Biochemist: The target is a pentatricopeptide repeat-containing protein from the flowering-plant group Mesangiospermae, possibly just one domain of it. The binder is an antibody Fv.
Target sequence: MPSADHYGIMVYLLGRAGRLDKAHGLIKSMPMRPNVGVWGALLLTCQLHSNVELGEIAAQHCIEMEPDSSGYCSLLANIYASAERWDDAKRLRKMMEETKLTKTPGCSWMEST
Starting Fv, VH then VL: VH: EVQLVESGGGLIQPGGSLRLSCAASGLTLSNYLMSWVRQAPGKGLEWVSVIYIIGKTDYADSVKGRFTISRDNSKNTLYLQMNSLRAEDTAVYYCARLDDSKISWGQGTLVTVSS VL: DIQMTQSPSSLSASVGDRVTITCQASQDILDLLNWYQQKPGKAPKLLIYDASSLETGVPSRFSGSGSGTDFTFTISSLQPEDIATYYCQQLLDVPWTFGQGTRLEIK

Predicted starting complex, target first:
């Protein structure tokens, strides 16, 4: 049986090839719980292809699994910027600065809205 | 309708340079992965290079360091700059658009590298 | 790099015959395999994507199957206009390699 790490490699390759919906589908079909590396692979490749919808989904999962990491919000802000979603990128970066002051990073805007 | 039209091929001596162009109509190039694929006369197809939506690039090992893929979004045109050309670079060069799993091809432009 | 091995290299068949071409990948590529038809002097034309999905406008006599490493392309009833060279291509990882091609001729 493939490990979660093996699925992460396949998700990255699919996403890198531009097959982002198929990569997401592969994650949903996993017989075990996806680790943060698997969702991180989808998130990273969403940046490569400026895919906002799937990038938001992947970032949400990454942040839920590693709420103390600030890197996932940064990737999502980059996705917004690459898609010319400047207001969304600006709002997320402002929230990251406010969260930094409280020591609790995370994209809480995804929870409240 | 989508059209991809390659140009800039020709005869060049080894060590020379050429720039290929692929003019697109019916699509916005920057929304897709764009690729070059080549075919030596009487031979099979060989992937050459890709440019991603954000502008990152990848190359086949055989052309890495000599070829540069780029695009000009204002002209909706893809380019392949080919430097230090060798006889083995002789091929028809196709511009290709990748839309998810589907590839659309141009008609190709012939590059001949010969002394 | 992922190697794509296509068989046979050439094939002769009669109009109406069932034609089968195979493609084997050196590693698991899921179903990320396309089939192309190329006529002399022309660009390749996509027939089958994702191993088994028929491209719009392609006649239903063309089909594909397989996943993982072993893939099959079939023409159920060969027509004269099907004379061409056929290629498989994996789209899992760069370089997005092609099989060497199968030249199909009518007897």
């Amino acid at each position: 049986m493939p490990s979660a790490d093996h699925y992460g490699i396949m998700v990255y390759l699919l996403g890198r090839a531009g097959r982002l919906d198929k990569a997401h589908g592969l994650i949903k079909s996993m017989p075990m719980r996806p680790n943060v590396g698997v969702w991180g692979a989808l998130l990273l490749t969403c940046q490569l292809h400026s895919n906002v919808e799937l990038g938001e989904i992947a970032a949400q999962h990454c942040i839920e699994m590693e709420p103390d990491s600030s890197g996932y919000c940064s990737l999502l802000a980059n996705i917004y910027a690459s898609a010319e979603r400047w207001d969304d990128a600006k709002r997320l970066r402002k929230m990251m600065e406010e969260t930094k002051l409280t020591k609790t990073p995370g994209c809480s805007w995804m929870e409240s809205t | 309708e989508v059209q991809l039209v390659e140009s800039g091929g020709g005869l060049i001596q080894p060590g020379g340079s050429l720039r290929l162009s692929c003019a697109a109509s019916g699509l916005t190039l920057s929304n897709y992965l764009m690729s070059w694929v080549r075919q030596a006369p009487g031979k099979g197809l060989e992937w050459v290079s890709v440019i991603y939506i954000i502008g990152k690039t990848d190359y086949a090992d055989s052309v890495k360091g000599r070829f540069t893929i780029s695009r000009d979004n204002s002209k909706n045109t893809l380019y392949l700059q080919m430097n230090s050309l060798r006889a083995e670079d002789t091929a028809v060069y196709y511009c290709a658009r990748l839309d998810d799993s589907k590839i659309s091809w141009g008609q190709g432009t012939l590059v001949t590298v010969s002394s | 790099d992922i190697q794509m091995t296509q068989s046979p290299s050439s094939l002769s068949a009669s109009v109406g015959d069932r034609v089968t071409i195979t493609c084997q990948a050196s590693q698991d590529i899921l179903d990320l395999l396309n089939w192309y038809q190329q006529k002399p002097g022309k660009a390749p034309k996509l027939l089958i994507y994702d191993a088994s999905s028929l491209e719009t406008g392609v006649p239903s006599r063309f089909s594909g199957s397989g996943s993982g490493t072993d893939f099959t392309f079939t023409i159920s009833s060969l027509q004269p206009e099907d004379i061409a060279t056929y290629y498989c291509q994996q789209l899992l990882d760069v370089p997005w390699t092609f099989g060497q091609g199968t030249r199909l001729e009518i007897k």
I number each chain sequentially as shown, with H: and L: marking the binder's chains; residues without a prefix are the target's. Where does the Fv sit?

Structural biologist: Mostly on helices. The heavy chain covers R16, L48 and H49 and reaches R19 in a loop; the light chain covers M10, L13, L14 and A17, with R19 and K22 nearby. So the site pairs a greasy patch with several basic residues. Both the structures and the changes in binding are a computational model's scoring of predicted interfaces; nothing here is measured.

Biochemist: The first step joins two CDR-H2 substitutions, H:I53V/H:I54V. H:I53 rests against H49, and H:I54 against L48. What happens?

Structural biologist: The pair is predicted to be advantageous, so it becomes the parent. Each valine keeps its isoleucine's contact, while L:L92 loses its touch on M10. Perhaps the slimmer side chains fit better, but the contacts don't show why, or which substitution matters.

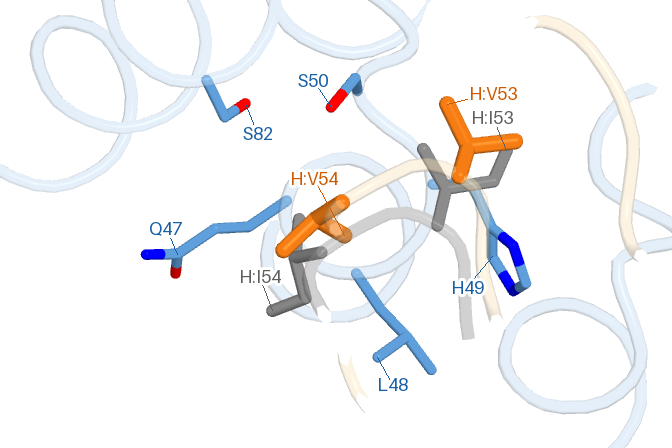
H:I53V and H:I54V near L48 and H49, with old side chains in gray, new ones in orange and target residues in blue. These views use one predicted model apiece and draw its polar contacts as dashes; the text goes by what most predictions agree on, which may be fewer bonds.

Biochemist: Next, H:V54L, alone. In the parent, H:V54 sits against L48.

Structural biologist: This is predicted to be strongly damaging, and the parent stays. The model no longer places the complex reliably, so there are no new contacts to read. Leucine is just as greasy as valine but lacks its branch next to the backbone, so shape may be the issue rather than polarity.

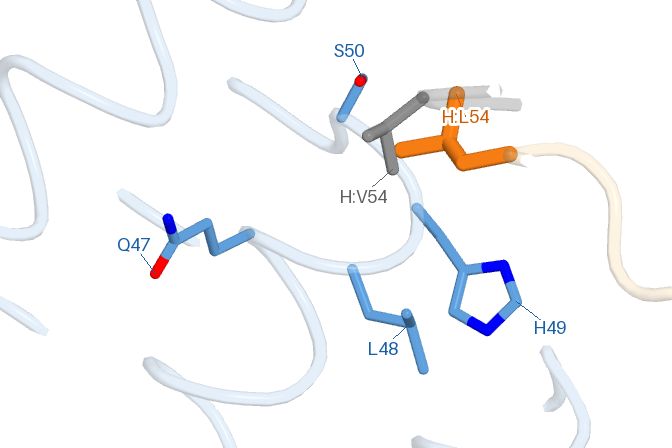
H:V54L, with target residues including L48 and H49.

Biochemist: Then L:L91V in CDR-L3. L:L91 has only a marginal contact, with A17.

Structural biologist: Computed binding goes down sharply, and the parent is unchanged. Again the predicted placement is unreliable. So slight a contact can't explain a drop this large; L:L91 may matter more for the shape of its own loop, though that is a guess.

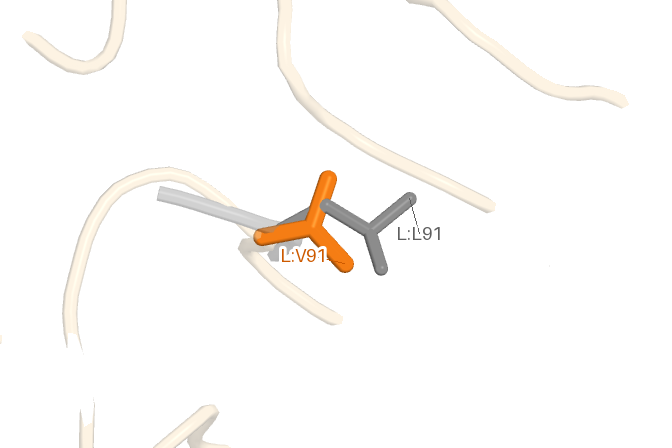
L:L91V, with no target residue close enough to be drawn.

Biochemist: The next step is L:L32E in CDR-L1. L:L32 lies against L14 and K22. What does an acid do there?

Structural biologist: It is predicted to be advantageous, and L:E32 joins the parent. The glutamate still rests against L14 and gains salt bridges with R19 and K22. Elsewhere, H:S101 and the backbone of L:L91 each gain a hydrogen bond to R19, L:D50 gains a salt bridge with K22, and H:Y52 loses H49. Negative charge facing two basic residues is the likely benefit.

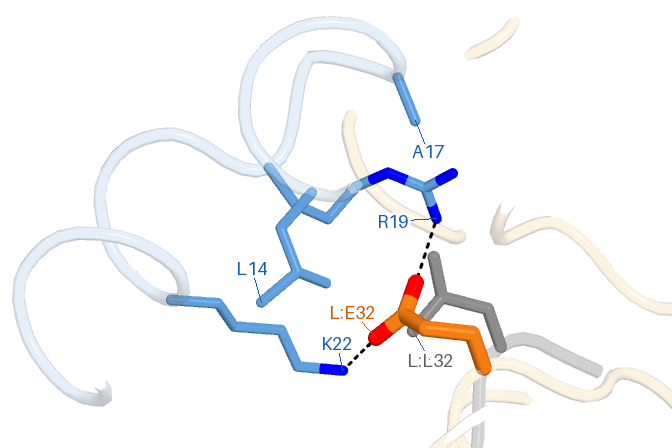
L:L32E, with target residues L14, A17, R19 and K22.

Biochemist: Now four at once: H:L33P/H:Y52V/L:L30I/L:E32D. H:L33, in CDR-H1, touches A17 and H49; H:Y52 touches R16 and L48; L:L30 touches M10 and L14; and L:E32 has the contacts you just described.

Structural biologist: The combination is predicted to be strongly damaging, so the parent holds. No dependable pose emerges, and the step can't say which substitution is at fault. Proline's rigidity and the loss of tyrosine's aromatic ring are both plausible contributors.

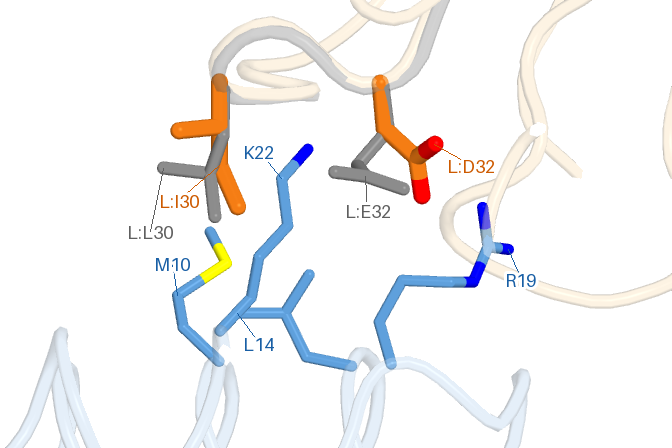
L:E32D and L:L30I laid onto the earlier design's pose, with M10, L14, R19 and K22.

Biochemist: Another set of four: H:L33S/H:V54A/L:L30Q/L:L91D. H:L33 and L:L30 have the contacts already given. H:V54 touches L48 and shares a backbone-to-backbone hydrogen bond with it, and the backbone of L:L91 hydrogen-bonds to R19.

Structural biologist: Computed binding falls steeply, and the parent remains. The interface can't be modelled with confidence. All four changes shrink a greasy side chain or make it polar, which suits the greasy part of this site poorly, but their effects can't be separated.

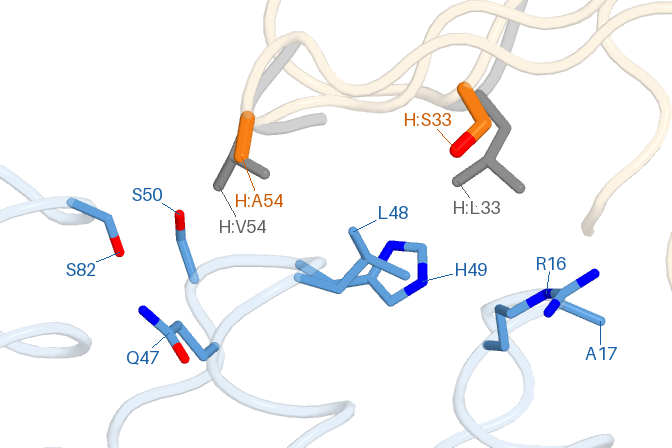
H:V54A and H:L33S laid onto the earlier design's pose, with target residues including A17, L48 and H49.

Biochemist: A charge reversal next: L:D50R, in CDR-L2. L:D50 makes a salt bridge with K22.

Structural biologist: It is predicted to be strongly damaging, and the parent keeps its aspartate. The model finds no trustworthy placement. As a single substitution, this one reads more cleanly: arginine puts positive charge beside K22 and R19, where repulsion would be expected to replace attraction.

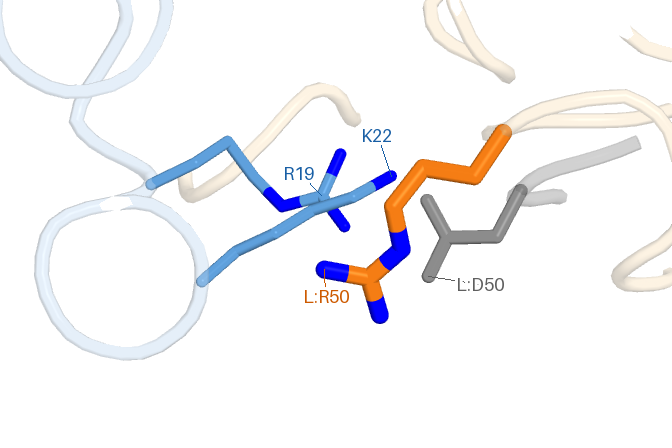
L:D50R, with target residues R19 and K22.

Biochemist: Next, L:L30K/L:L92W. L:L30 touches M10 and L14; L:L92, in CDR-L3, touches L13 and L14.

Structural biologist: Together they are predicted to be strongly damaging, so neither is carried forward. The pose is again unreliable. Lysine brings charge to a greasy patch and tryptophan brings bulk; either could be the problem, and this step doesn't tell them apart.

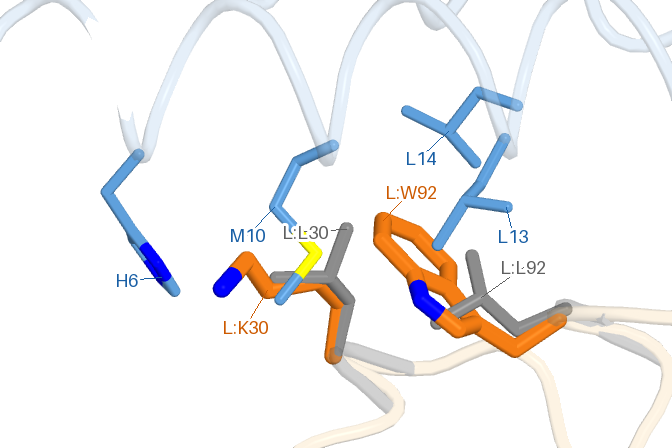
L:L30K and L:L92W laid onto the earlier design's pose, with H6, M10, L13 and L14.

Biochemist: L:L30S then changes that first position alone, with the same M10 and L14 contacts at stake.

Structural biologist: It is predicted to be damaging, though less severely, and the parent stands. The serine keeps only a faint contact with M10 and loses L14. H:Y52 gains a hydrogen bond to R16, and the backbone of H:D100 gains one to R19, yet these don't make up the difference. A small polar side chain probably gives up too much greasy contact here.

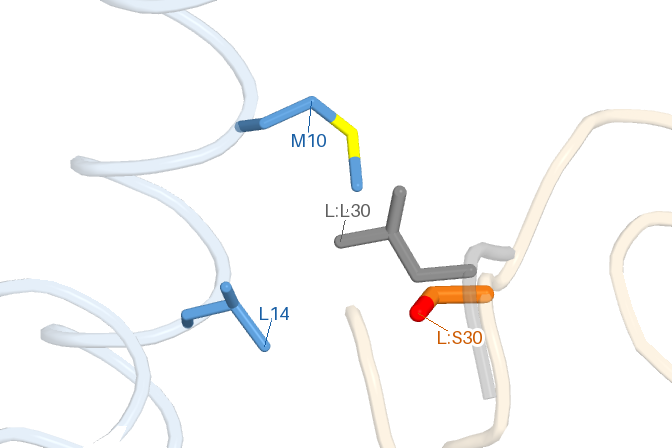
L:L30S, with target residues M10 and L14.

Biochemist: Back to CDR-H2 for H:K56Q. H:K56 lies along L48, and in the starting design it also sits close to R16, positive near positive.

Structural biologist: The substitution is predicted to be advantageous, and H:Q56 enters the parent. Glutamine keeps the L48 contact. H:Y52 regains H49, and the backbone of H:D100 hydrogen-bonds to R19. Removing a positive charge from the neighborhood of R16 is the likeliest reason.

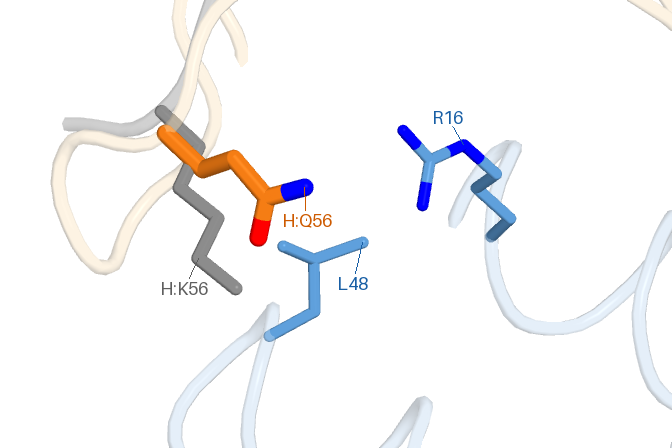
H:K56Q, with target residues R16 and L48.

Biochemist: Now H:L98N/L:E32V/L:L91M/L:D93S. H:L98, in CDR-H3, only grazes R19. L:E32 touches L14 and bridges R19 and K22, the backbone of L:L91 hydrogen-bonds to R19, and L:D93, in CDR-L3, touches L13.

Structural biologist: As a group they are predicted to be advantageous, and all four join the parent. L:V32 keeps L14 but gives up both salt bridges. L:S93 keeps L13, L:M91 has a slight contact with A17, and H:N98 has no lasting one. Meanwhile, H:D100 and L:D50 each gain a salt bridge with R19, although H:D100 also comes near D21, another acid. Those new bridges may offset the loss of L:E32's charge, but no single substitution can take the credit.

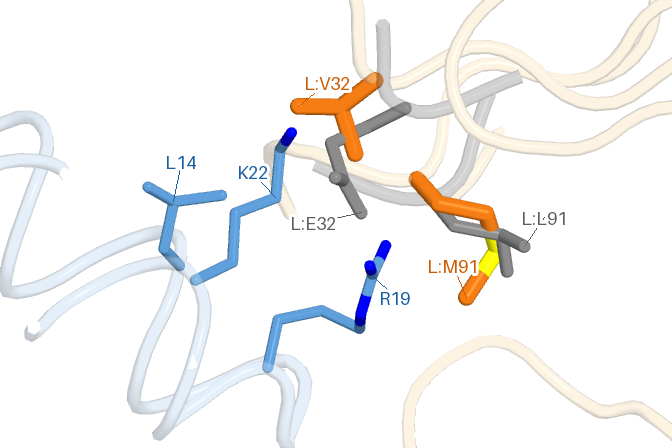
L:E32V and L:L91M, with target residues L14, R19 and K22.

Biochemist: Next, H:Y52S/H:D100A/H:S101D/L:D31W. H:Y52 touches R16, L48 and H49; H:D100 bridges R19 and lies near D21; H:S101 only brushes R19; and L:D31, in CDR-L1, bridges K22.

Structural biologist: This combination is predicted to be strongly damaging, and the parent is unchanged. The model can't settle on a pose. The step removes an aromatic ring and two acids that face basic residues, so a loss fits the chemistry, but the shares of blame are unknown.

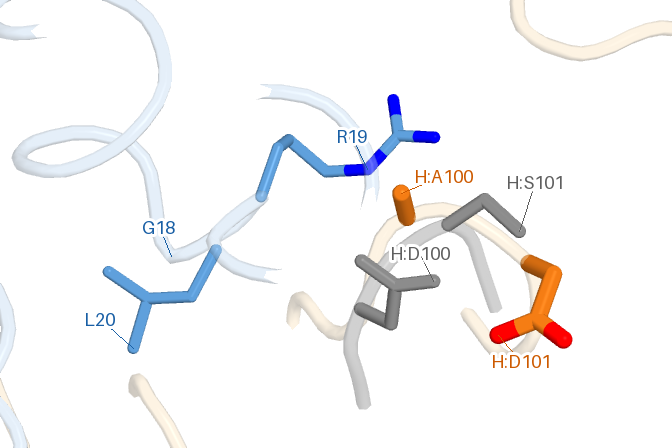
H:D100A and H:S101D laid onto the earlier design's pose, with G18, R19 and L20.

Biochemist: Four light-chain changes follow: L:D31E/L:V32Q/L:D50W/L:W96Y. L:D31 bridges K22, L:V32 touches L14, L:D50 bridges R19 and K22, and L:W96, in CDR-L3, touches A17.

Structural biologist: Computed binding goes down sharply, and the parent stays. Here the contacts can be read. L:E31 keeps the K22 bridge, L:Y96 keeps A17, and L:Q32 keeps L14 and adds a hydrogen bond to R19. L:W50 rests on R19 but has no salt bridge. That lost acid is the clearest deficit, though the step doesn't isolate it.

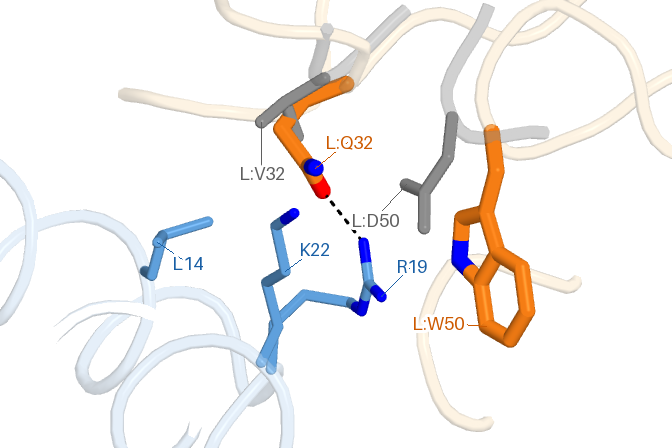
L:V32Q and L:D50W, with target residues L14, R19 and K22.

Biochemist: Then a single change in CDR-H2, H:D58W. H:D58 forms a salt bridge with R16.

Structural biologist: It is predicted to be damaging, and the parent keeps H:D58. The tryptophan makes no lasting contact with the target. H:Q56 picks up a hydrogen bond to R16, but that apparently doesn't replace the charge pairing.

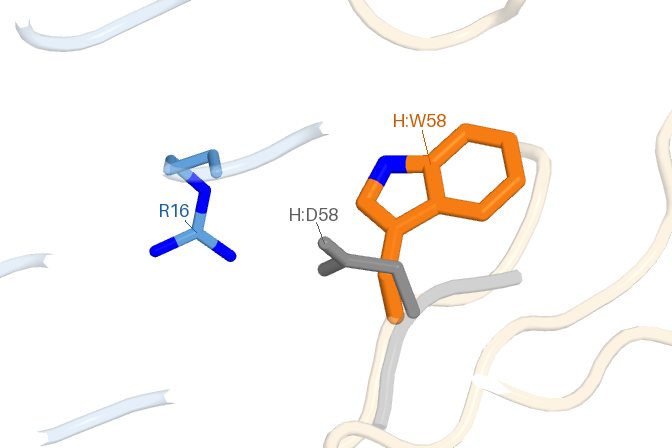
H:D58W, with target residue R16.

Biochemist: H:L33S now comes alone. H:L33 still sits against A17 and H49.

Structural biologist: Also predicted to be damaging, so the leucine stays. Serine makes a hydrogen bond to H49 but loses the greasy contact with A17. One polar contact seems a poor trade for that packing.

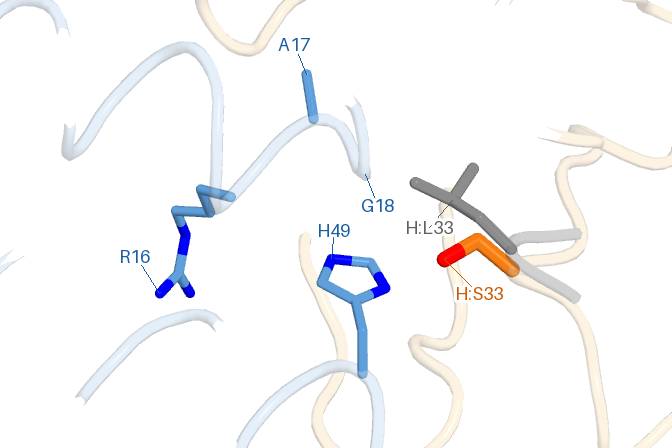
H:L33S, with target residues R16, A17, G18 and H49.

Biochemist: Next is H:V53I/L:D31T/L:V32G/L:D50E. H:V53 touches H49, L:D31 bridges K22, L:V32 touches L14, and L:D50 bridges R19 and K22.

Structural biologist: The set is predicted to be strongly damaging, and the parent is kept. No reliable pose results. Threonine removes a charge that faces K22, and glycine removes the side chain that meets L14; both could hurt, but the step can't rank them.

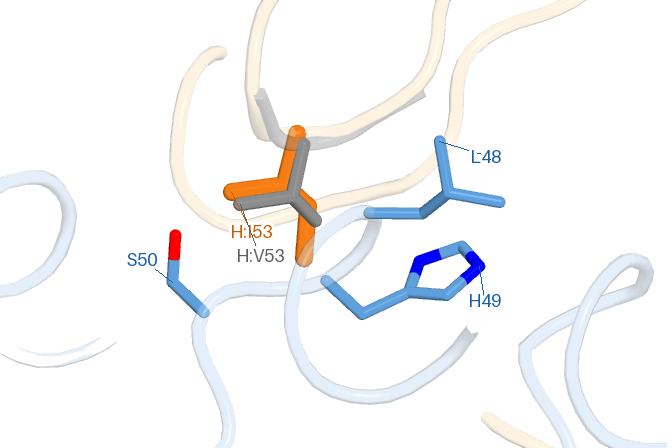
H:V53I, with target residues L48, H49 and S50.

Biochemist: Which design is the best of all, then?

Structural biologist: The current parent, formed at the H:L98N/L:E32V/L:L91M/L:D93S step. It also carries H:I53V, H:I54V and H:K56Q. Its computed binding is far better than the starting design's, and its interface is predicted with confidence.
Best design, VH then VL: VH: EVQLVESGGGLIQPGGSLRLSCAASGLTLSNYLMSWVRQAPGKGLEWVSVIYVVGQTDYADSVKGRFTISRDNSKNTLYLQMNSLRAEDTAVYYCARNDDSKISWGQGTLVTVSS VL: DIQMTQSPSSLSASVGDRVTITCQASQDILDVLNWYQQKPGKAPKLLIYDASSLETGVPSRFSGSGSGTDFTFTISSLQPEDIATYYCQQMLSVPWTFGQGTRLEIK

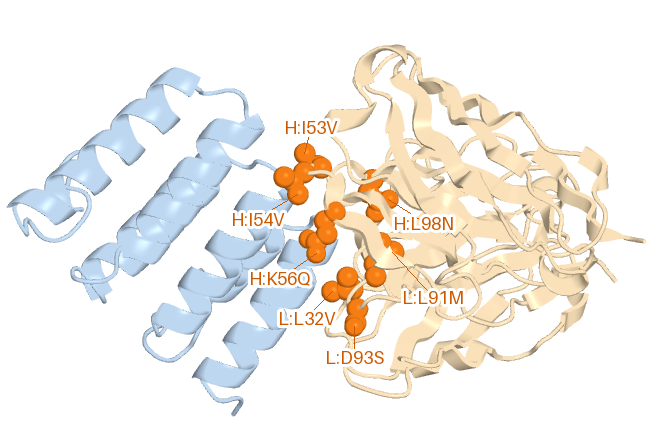
The whole final complex, with the target in pale blue, the binder in pale orange and the side chains that differ from the start as orange spheres.

Biochemist: What does this target want from a binder?

Structural biologist: The predictions favor greasy side chains over the greasy patch and acids opposite the basic residues.

For the patch, keep leucine at H:33 and L:30, since serine alone is damaging at either. Valine suits H:54 against L48, where leucine fails badly. L:L92 over L13 and L14, and L:W96 over A17, are worth keeping, though their replacements were only tried in combinations.

For the charges, H:D58 pairs with R16 and L:D50 with R19 and K22; tryptophan at the first and arginine at the second are each damaging alone. H:D100 facing R19 and L:D31 facing K22 look useful too, as does H:Y52 across R16, L48 and H49, but the evidence there comes only from mixed steps.

Some positions are more flexible. L:32 accepts leucine, glutamate or valine, depending on its surroundings. H:56 favors neutral glutamine over lysine. L:91 is puzzling: valine alone is strongly damaging, yet methionine is accepted within a favorable group.

Above all, avoid adding positive charge near R16, R19 and K22, and avoid trading greasy contact for a lone hydrogen bond.